# Sequence changes in a minibinder against 7,8-dihydroneopterin aldolase

Target, 7,8-dihydroneopterin aldolase from Bacteroidota: MIKISLHQLKFHAYHGLYEEEKKTGNDFEVNLDAWFEEPADIIRQLNQTINYATLYSLVKKRMSIPEPLLETIAMDIALQSKAQFPVICEINVSVRKVNPPMLNFQGQTEVSFHKKYE

Starting minibinder, 64 residues: SPLEALFRRVDAAEAEIERQMDAVAAAGPSPEGRRRFRRLERIEERLLDLNQRVYNAAVAEENQ

Predicted starting complex, target first:
Amino acid sequence: MIKISLHQLKFHAYHGLYEEEKKTGNDFEVNLDAWFEEPADIIRQLNQTINYATLYSLVKKRMSIPEPLLETIAMDIALQSKAQFPVICEINVSVRKVNPPMLNFQGQTEVSFHKKYE
Amino acid sequence: SPLEALFRRVDAAEAEIERQMDAVAAAGPSPEGRRRFRRLERIEERLLDLNQRVYNAAVAEENQ
């Protein structure tokens, strides 16, 4: 298998259930891994692989639309990526909320969605 | 192919814009930094749209 990865994608966005999050936003980190089966020969053509810039555009677009639940965001990104590149046979999407400013919570929260397509 | 070469050039330009955006962000908050970052974001958006169009054309040519 071949894995295409987008790591440490940084966004400031307005996701969350709390009113403060909707007004001031939070910093988020997104990681995406997509797997597909390699062809018999060495890949030399664009139609034999997936375009990581297209995957980045899907992530950026989804992160620009406020959403209460991070689970929804992770699942939407996975669904849209699979729809765009049907050759994807496995995907992992994580959405991490970095240093939430309004809570007494001193860490990060993260949702990961992992799916195999059989 | 000429379309594949164009795709690689667009991809390289996109990577350069991302490096500049990272550098502006790393310099810390300032009014000038925020204005430059917004300009770079608009350029990035146009390059991503171009990337998709060139990619689709290149893949279509390969599938002939």
């Amino acid at each position: 298998m071949i894995k295409i990865s987008l790591h440490q994608l940084k966004f400031h966005a307005y996701h969350g259930l709390y009113e403060e999050e909707k007004k001031t936003g939070n910093d988020f980190e997104v990681n995406l891994d997509a797997w597909f089966e390699e062809p018999a020969d060495i890949i030399r053509q664009l139609n034999q692989t997936i375009n990581y810039a297209t995957l980045y555009s899907l992530v950026k677009k989804r992160m620009s639309i406020p959403e209460p639940l991070l689970e929804t965001i992770a699942m939407d990104i996975a669904l849209q990526s699979k729809a765009q590149f049907p050759v994807i046979c496995e995907i992992n999407v994580s959405v991490r909320k970095v240093n939430p400013p309004m809570l007494n919570f001193q860490g990060q929260t993260e949702v990961s969605f992992h799916k195999k397509y059989e | 192919s000429p379309l594949e070469a164009l795709f690689r050039r667009v991809d390289a330009a996109e990577a350069e814009i991302e490096r500049q955006m990272d550098a502006v962000a790393a310099a810390g908050p300032s009014p000038e930094g925020r204005r430059r970052f917004r300009r770079l974001e608009r350029i990035e958006e146009r390059l991503l749209d171009l990337n998709q169009r060139v990619y689709n054309a290149a893949v279509a040519e390969e599938n002939q």

The target site comprised helical residues L46, N47, Y52, A53, T54, Y56, S57 and K60, loop residues R44, Q45, T49, I50, N51 and F85, and strand residue K10. The binder faced it with two helices. All structures were computed, and the effect of each change was judged from a prediction of the interface rather than measured. Each trial modified the best design so far, the incumbent, and was compared with it.

## Trial 1: A25R

A25R, in binder helix 1, was expected to enhance affinity. Alanine had made no steady contact, whereas arginine just reached target K10. The longer side chain may have extended the interface, although so light a contact explained little. The change was carried forward.

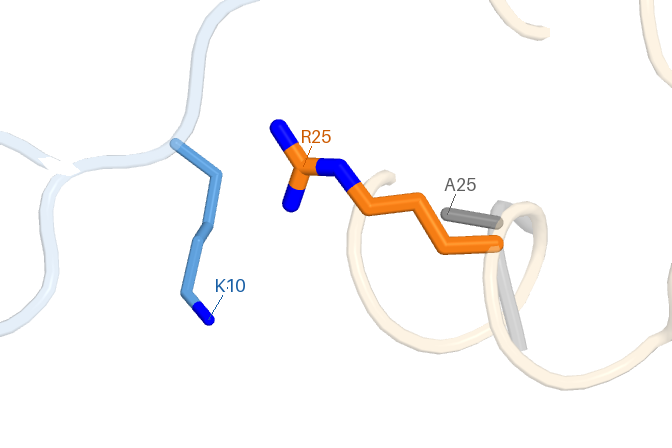
A25R beside target K10, with the old side chain in gray, the new one in orange and target residues in blue. Each close-up shows one of several predicted models, with close polar atoms joined by dashes; a bond that most other predictions lack is treated as absent in the text.

## Trial 2: A58L

A large reduction in affinity was expected from A58L, in helix 2. Alanine had grazed target L46, and with leucine the binder could not be placed reliably. There may have been too little room for a larger side chain.

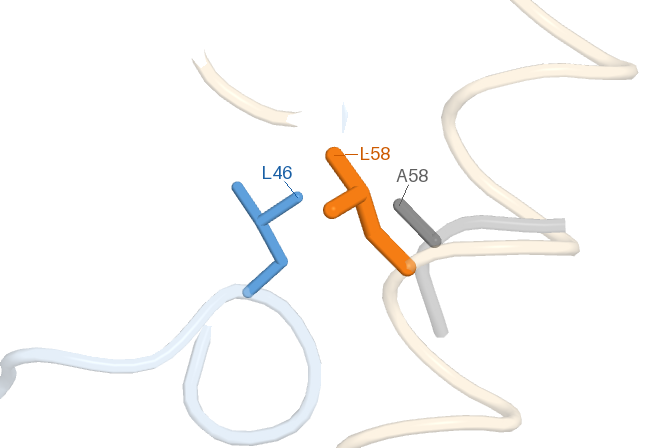
A58L beside target L46.

## Trial 3: E62R

E62R, near the end of helix 2, was expected to reduce affinity sharply. Glutamate had lain against target Q45, L46 and N47 and hydrogen-bonded to the backbone of L46 and N47. The variant gave no dependable binding pose, plausibly because an arginine side chain cannot accept hydrogen bonds from backbone amides.

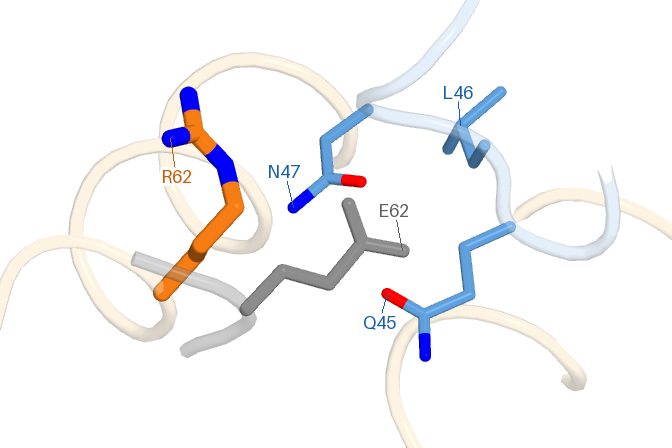
E62R with target Q45, L46 and N47.

## Trial 4: E41D

With E41D, in helix 2, enhanced affinity was expected. Glutamate had only brushed target K60, but aspartate formed a salt bridge with it, suggesting that the shorter side chain positioned the charge better. Binder E18 also gained a hydrogen bond to target Y56, and binder E45 settled against K60. This variant became the incumbent.

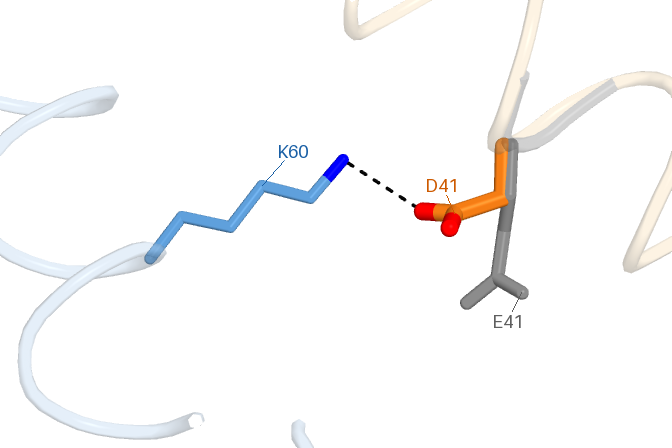
E41D beside target K60.

## Trial 5: E44I and L48R

Together, E44I and L48R in helix 2 were expected to reduce affinity greatly. Both original residues had rested on target Y56, and E44 had also made a hydrogen bond to it and a salt bridge to target K60. No reliable complex was predicted. Losing the carboxylate or putting a positive charge near K60 could each have been responsible.

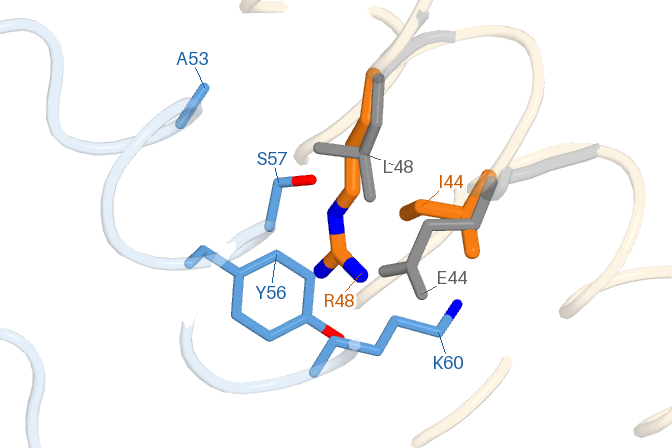
E44I and L48R laid onto the earlier design's pose, with target A53, Y56, S57 and K60.

## Trial 6: F7M and E14F

The helix 1 pair F7M and E14F was expected to reduce affinity. Methionine lost the packing of F7 against target L46 and N51, while position 14 traded a marginal contact with target A53 for packing against Y56. Binder Y55 gained contact with L46, but binder E45 lost its salt bridge to target K60, and E62 its packing against target N47. The trial did not separate the two changes.

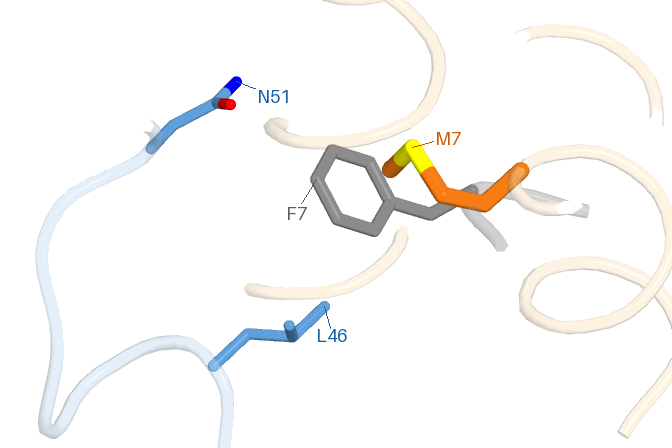
F7M with target L46 and N51.

## Trial 7: E18W and Y55W

E18W in helix 1 and Y55W in helix 2 were jointly expected to enhance affinity. Position 18 exchanged a hydrogen bond to target Y56 for packing against target L9 and Y56. Binder Y55 had rested on target N51 and F85, whereas W55 covered L46, T49, I50 and N51. The broad indole rings probably buried more surface, though neither could be credited alone. Both were kept.

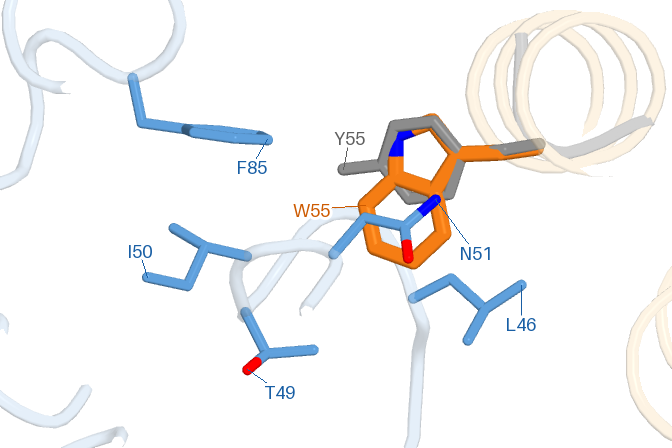
Y55W with target L46, T49, I50, N51 and F85.

## Trial 8: N51Q

Much reduced affinity was expected for N51Q, in binder helix 2. Glutamine retained the hydrogen bond to the target's own N51 and added contact with target A53, but binder F7 no longer lay against target N51. The extra methylene may have disturbed a close fit.

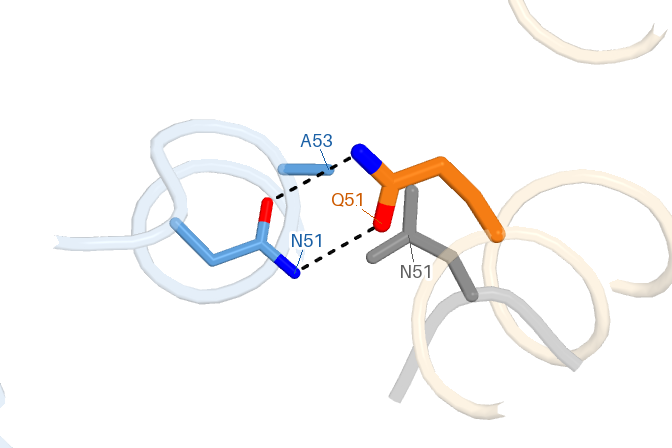
Binder N51Q with target N51 and A53.

## Trial 9: E44Q and W55S

Combining E44Q and W55S in helix 2 was expected to reduce affinity. Glutamine kept the contacts with target Y56 but replaced the salt bridge to target K60 with a hydrogen bond. Serine hydrogen-bonded to target N51 and gave up the tryptophan's broad packing. Either loss could have outweighed a new contact between binder L48 and target S57.

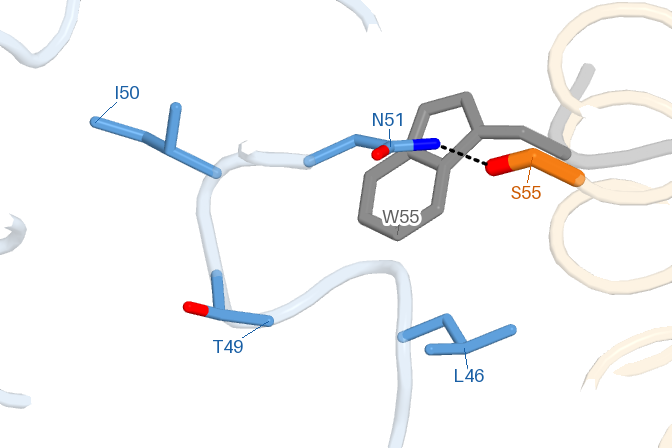
W55S with target L46, T49, I50 and N51.

## Trial 10: E45W

E45W, in helix 2, was expected to leave affinity about the same. The salt bridge to target K60 disappeared, while tryptophan lay along target K60 and K61, and binder L48 reached target S57. Added packing may have offset the lost charge pair. The incumbent retained E45.

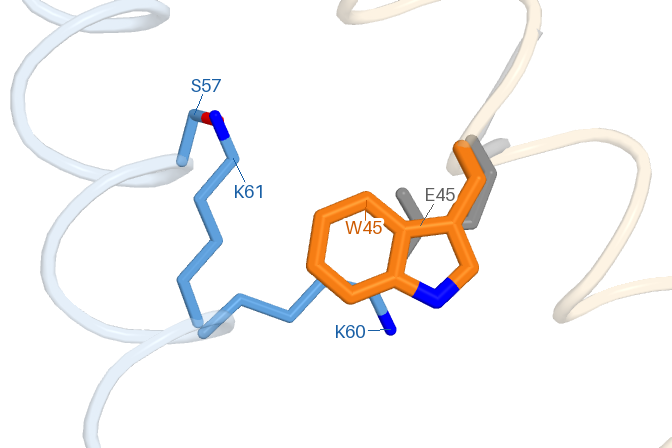
E45W with target S57, K60 and K61.

## Trial 11: Q52I

Reduced affinity was expected from Q52I, in helix 2. Isoleucine packed against target A53 and T54, and binder L48 met target S57, but glutamine's hydrogen bond to T54 was lost. The threonine hydroxyl appeared to favor a polar partner.

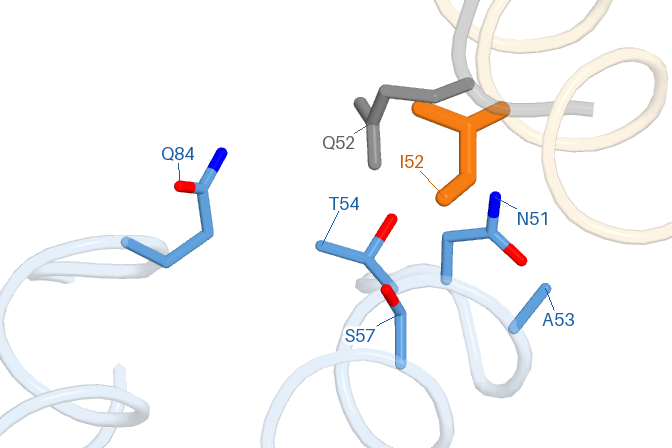
Q52I with target N51, A53, T54, S57 and Q84.

## Trial 12: F7V

F7V, in helix 1, was expected to reduce affinity. Phenylalanine had spanned target L46 and N51, whereas valine only skimmed L46. It was probably too short to fill the space left by the ring.

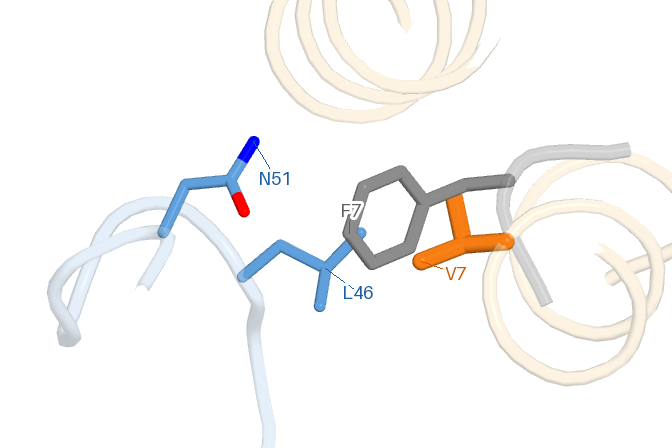
F7V with target L46 and N51.

## Trial 13: W18F and A27Q

Little difference in affinity was expected from W18F and A27Q, both in helix 1. Phenylalanine stayed against target Y56 but lost target L9, and binder E45 ceased packing against target K60. Position 27 had no lasting contact before or after. A smaller aromatic ring at 18 seemed adequate, but the incumbent remained.

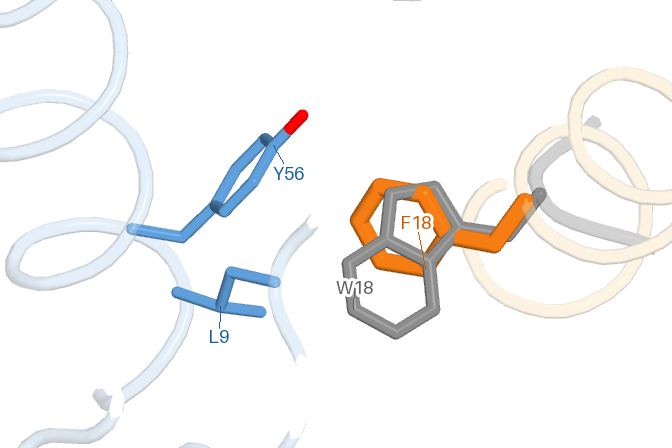
W18F with target L9 and Y56.

## Trial 14: Q52P

Q52P, in helix 2, was expected to reduce affinity severely. The hydrogen bond to target T54 gave way to faint contacts with target N51 and T54. Proline also lacks a backbone amide hydrogen and may have distorted the helix, which would explain why it fared worse than isoleucine.

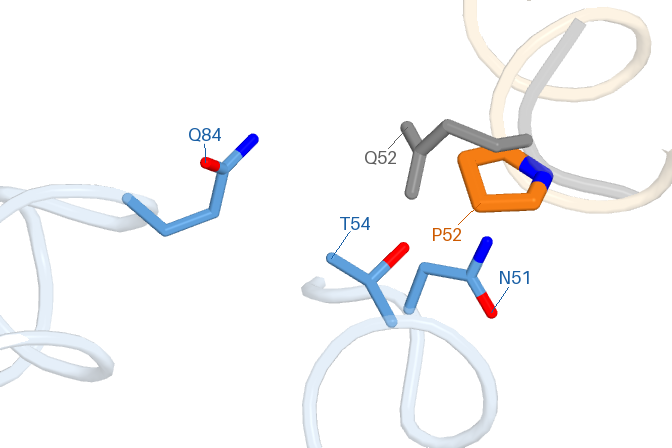
Q52P with target N51, T54 and Q84.

## Trial 15: E14L

The helix 1 change E14L was expected to enhance affinity. Both residues made only glancing contact with target A53, so the contacts did not explain the result. Leucine favors helices and may have been easier than a charge to accommodate beside alanine. The change was carried forward.

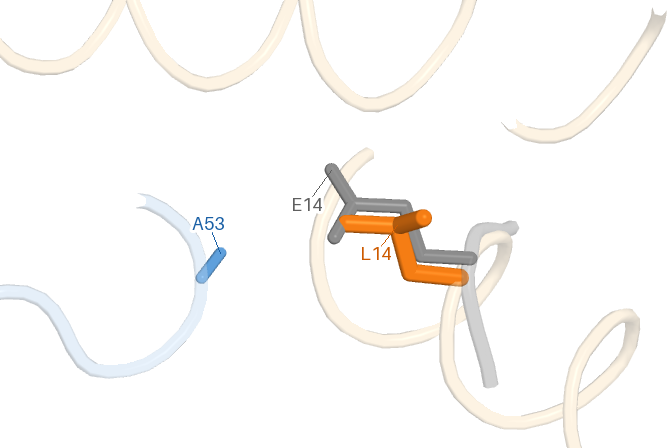
E14L beside target A53.

## Trial 16: F7V and E62L

F7V in helix 1 with E62L in helix 2 was expected to reduce affinity. Valine contacted target L46 but not target N51. Leucine preserved the packing against target Q45, L46 and N47 without the backbone hydrogen bonds. Binder D11 also lost its hydrogen bond to target Y52, and binder Q52 its packing against target T54. Since F7V had been unfavorable alone, the contribution of E62L was uncertain.

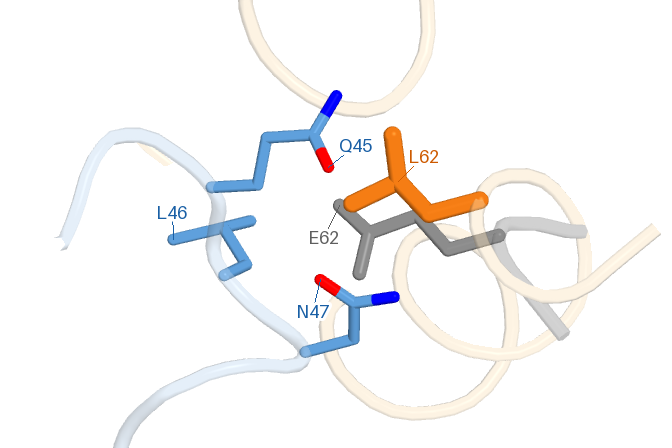
E62L with target Q45, L46 and N47.

## Trial 17: E44H

A steep reduction in affinity was expected for E44H, in helix 2. Histidine still rested on target Y56 but lost the hydrogen bond to it, along with the packing and salt bridge to target K60. Binder W18 also lost contact with target Y52. Packing alone apparently could not replace glutamate's polar interactions.

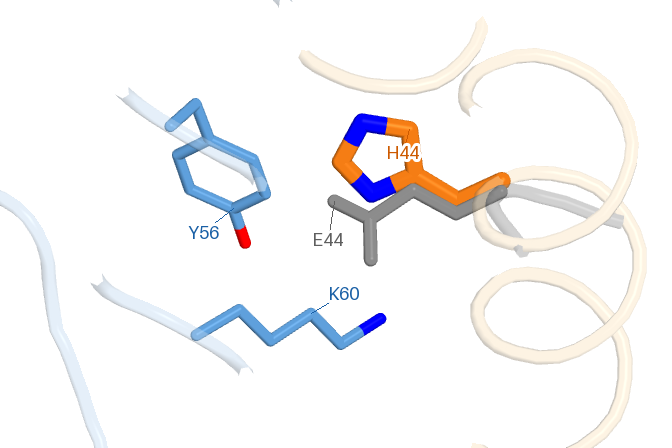
E44H with target Y56 and K60.

## Trial 18: N51T and N63H

N51T and N63H, in binder helix 2, were expected to reduce affinity greatly. Threonine still hydrogen-bonded to target N51, while histidine replaced a hydrogen bond to target N47 with packing. Binder Q52 lost its hydrogen bond to target T54. New packing, of binder L48 against target A53 and S57 and of binder W55 against target F85, seemingly did not compensate. Neither change was tested alone.

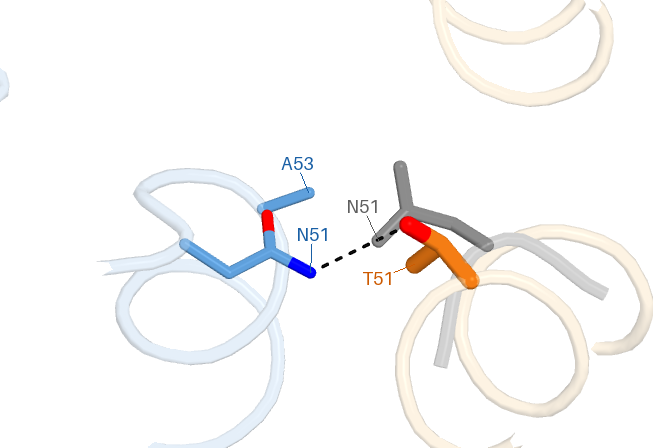
Binder N51T with target N51 and A53.

## The final design

The best design was the incumbent from trial 15, carrying E14L, E18W, A25R, E41D and Y55W. Together these changes were expected to enhance affinity greatly over the start, and the interface was predicted with confidence.

Final sequence: SPLEALFRRVDAALAEIWRQMDAVRAAGPSPEGRRRFRRLDRIEERLLDLNQRVWNAAVAEENQ

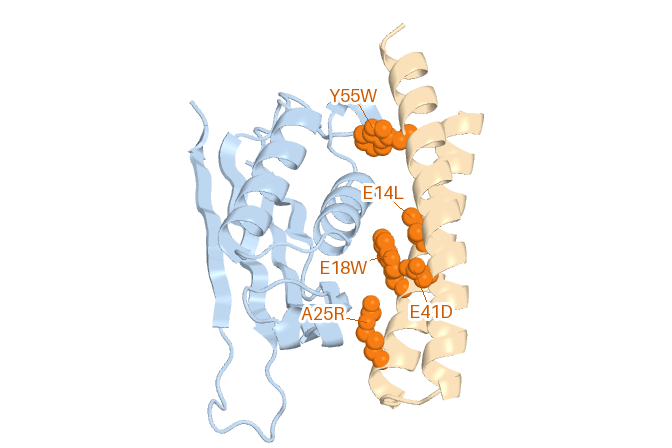
The final complex, with the target in pale blue, the binder in pale orange and side chains that differ from the start as orange spheres.

## What the target wants from a binder

The predictions favored acidic binder residues around target K60: aspartate at 41 and glutamate at 44, the latter also hydrogen-bonding to target Y56. Binder E45 joined this cluster but tolerated tryptophan.

They also favored large nonpolar side chains on two patches. Binder F7 and W55 covered target L46 and N51, with binder V59 against L46 and N47. Binder L48 and an aromatic residue at 18 lay against target Y56. More peripherally, leucine was preferred to glutamate at 14, and arginine to alanine at 25, where it hydrogen-bonded to the backbone of target K10 in the final model.

Polar side chains completed the interface, with hydrogen bonds from binder D11 to target Y52, binder N51 to target N51, binder Q52 to target T54, binder N63 to target N47, and binder E62 to the target backbone at L46 and N47.

On the binder, the predictions disfavored added bulk at 58, a longer amide at 51, a small side chain at 7, arginine at 62 and proline at 52. They also argued against giving up the hydrogen bonds at 44 or 52 for packing alone.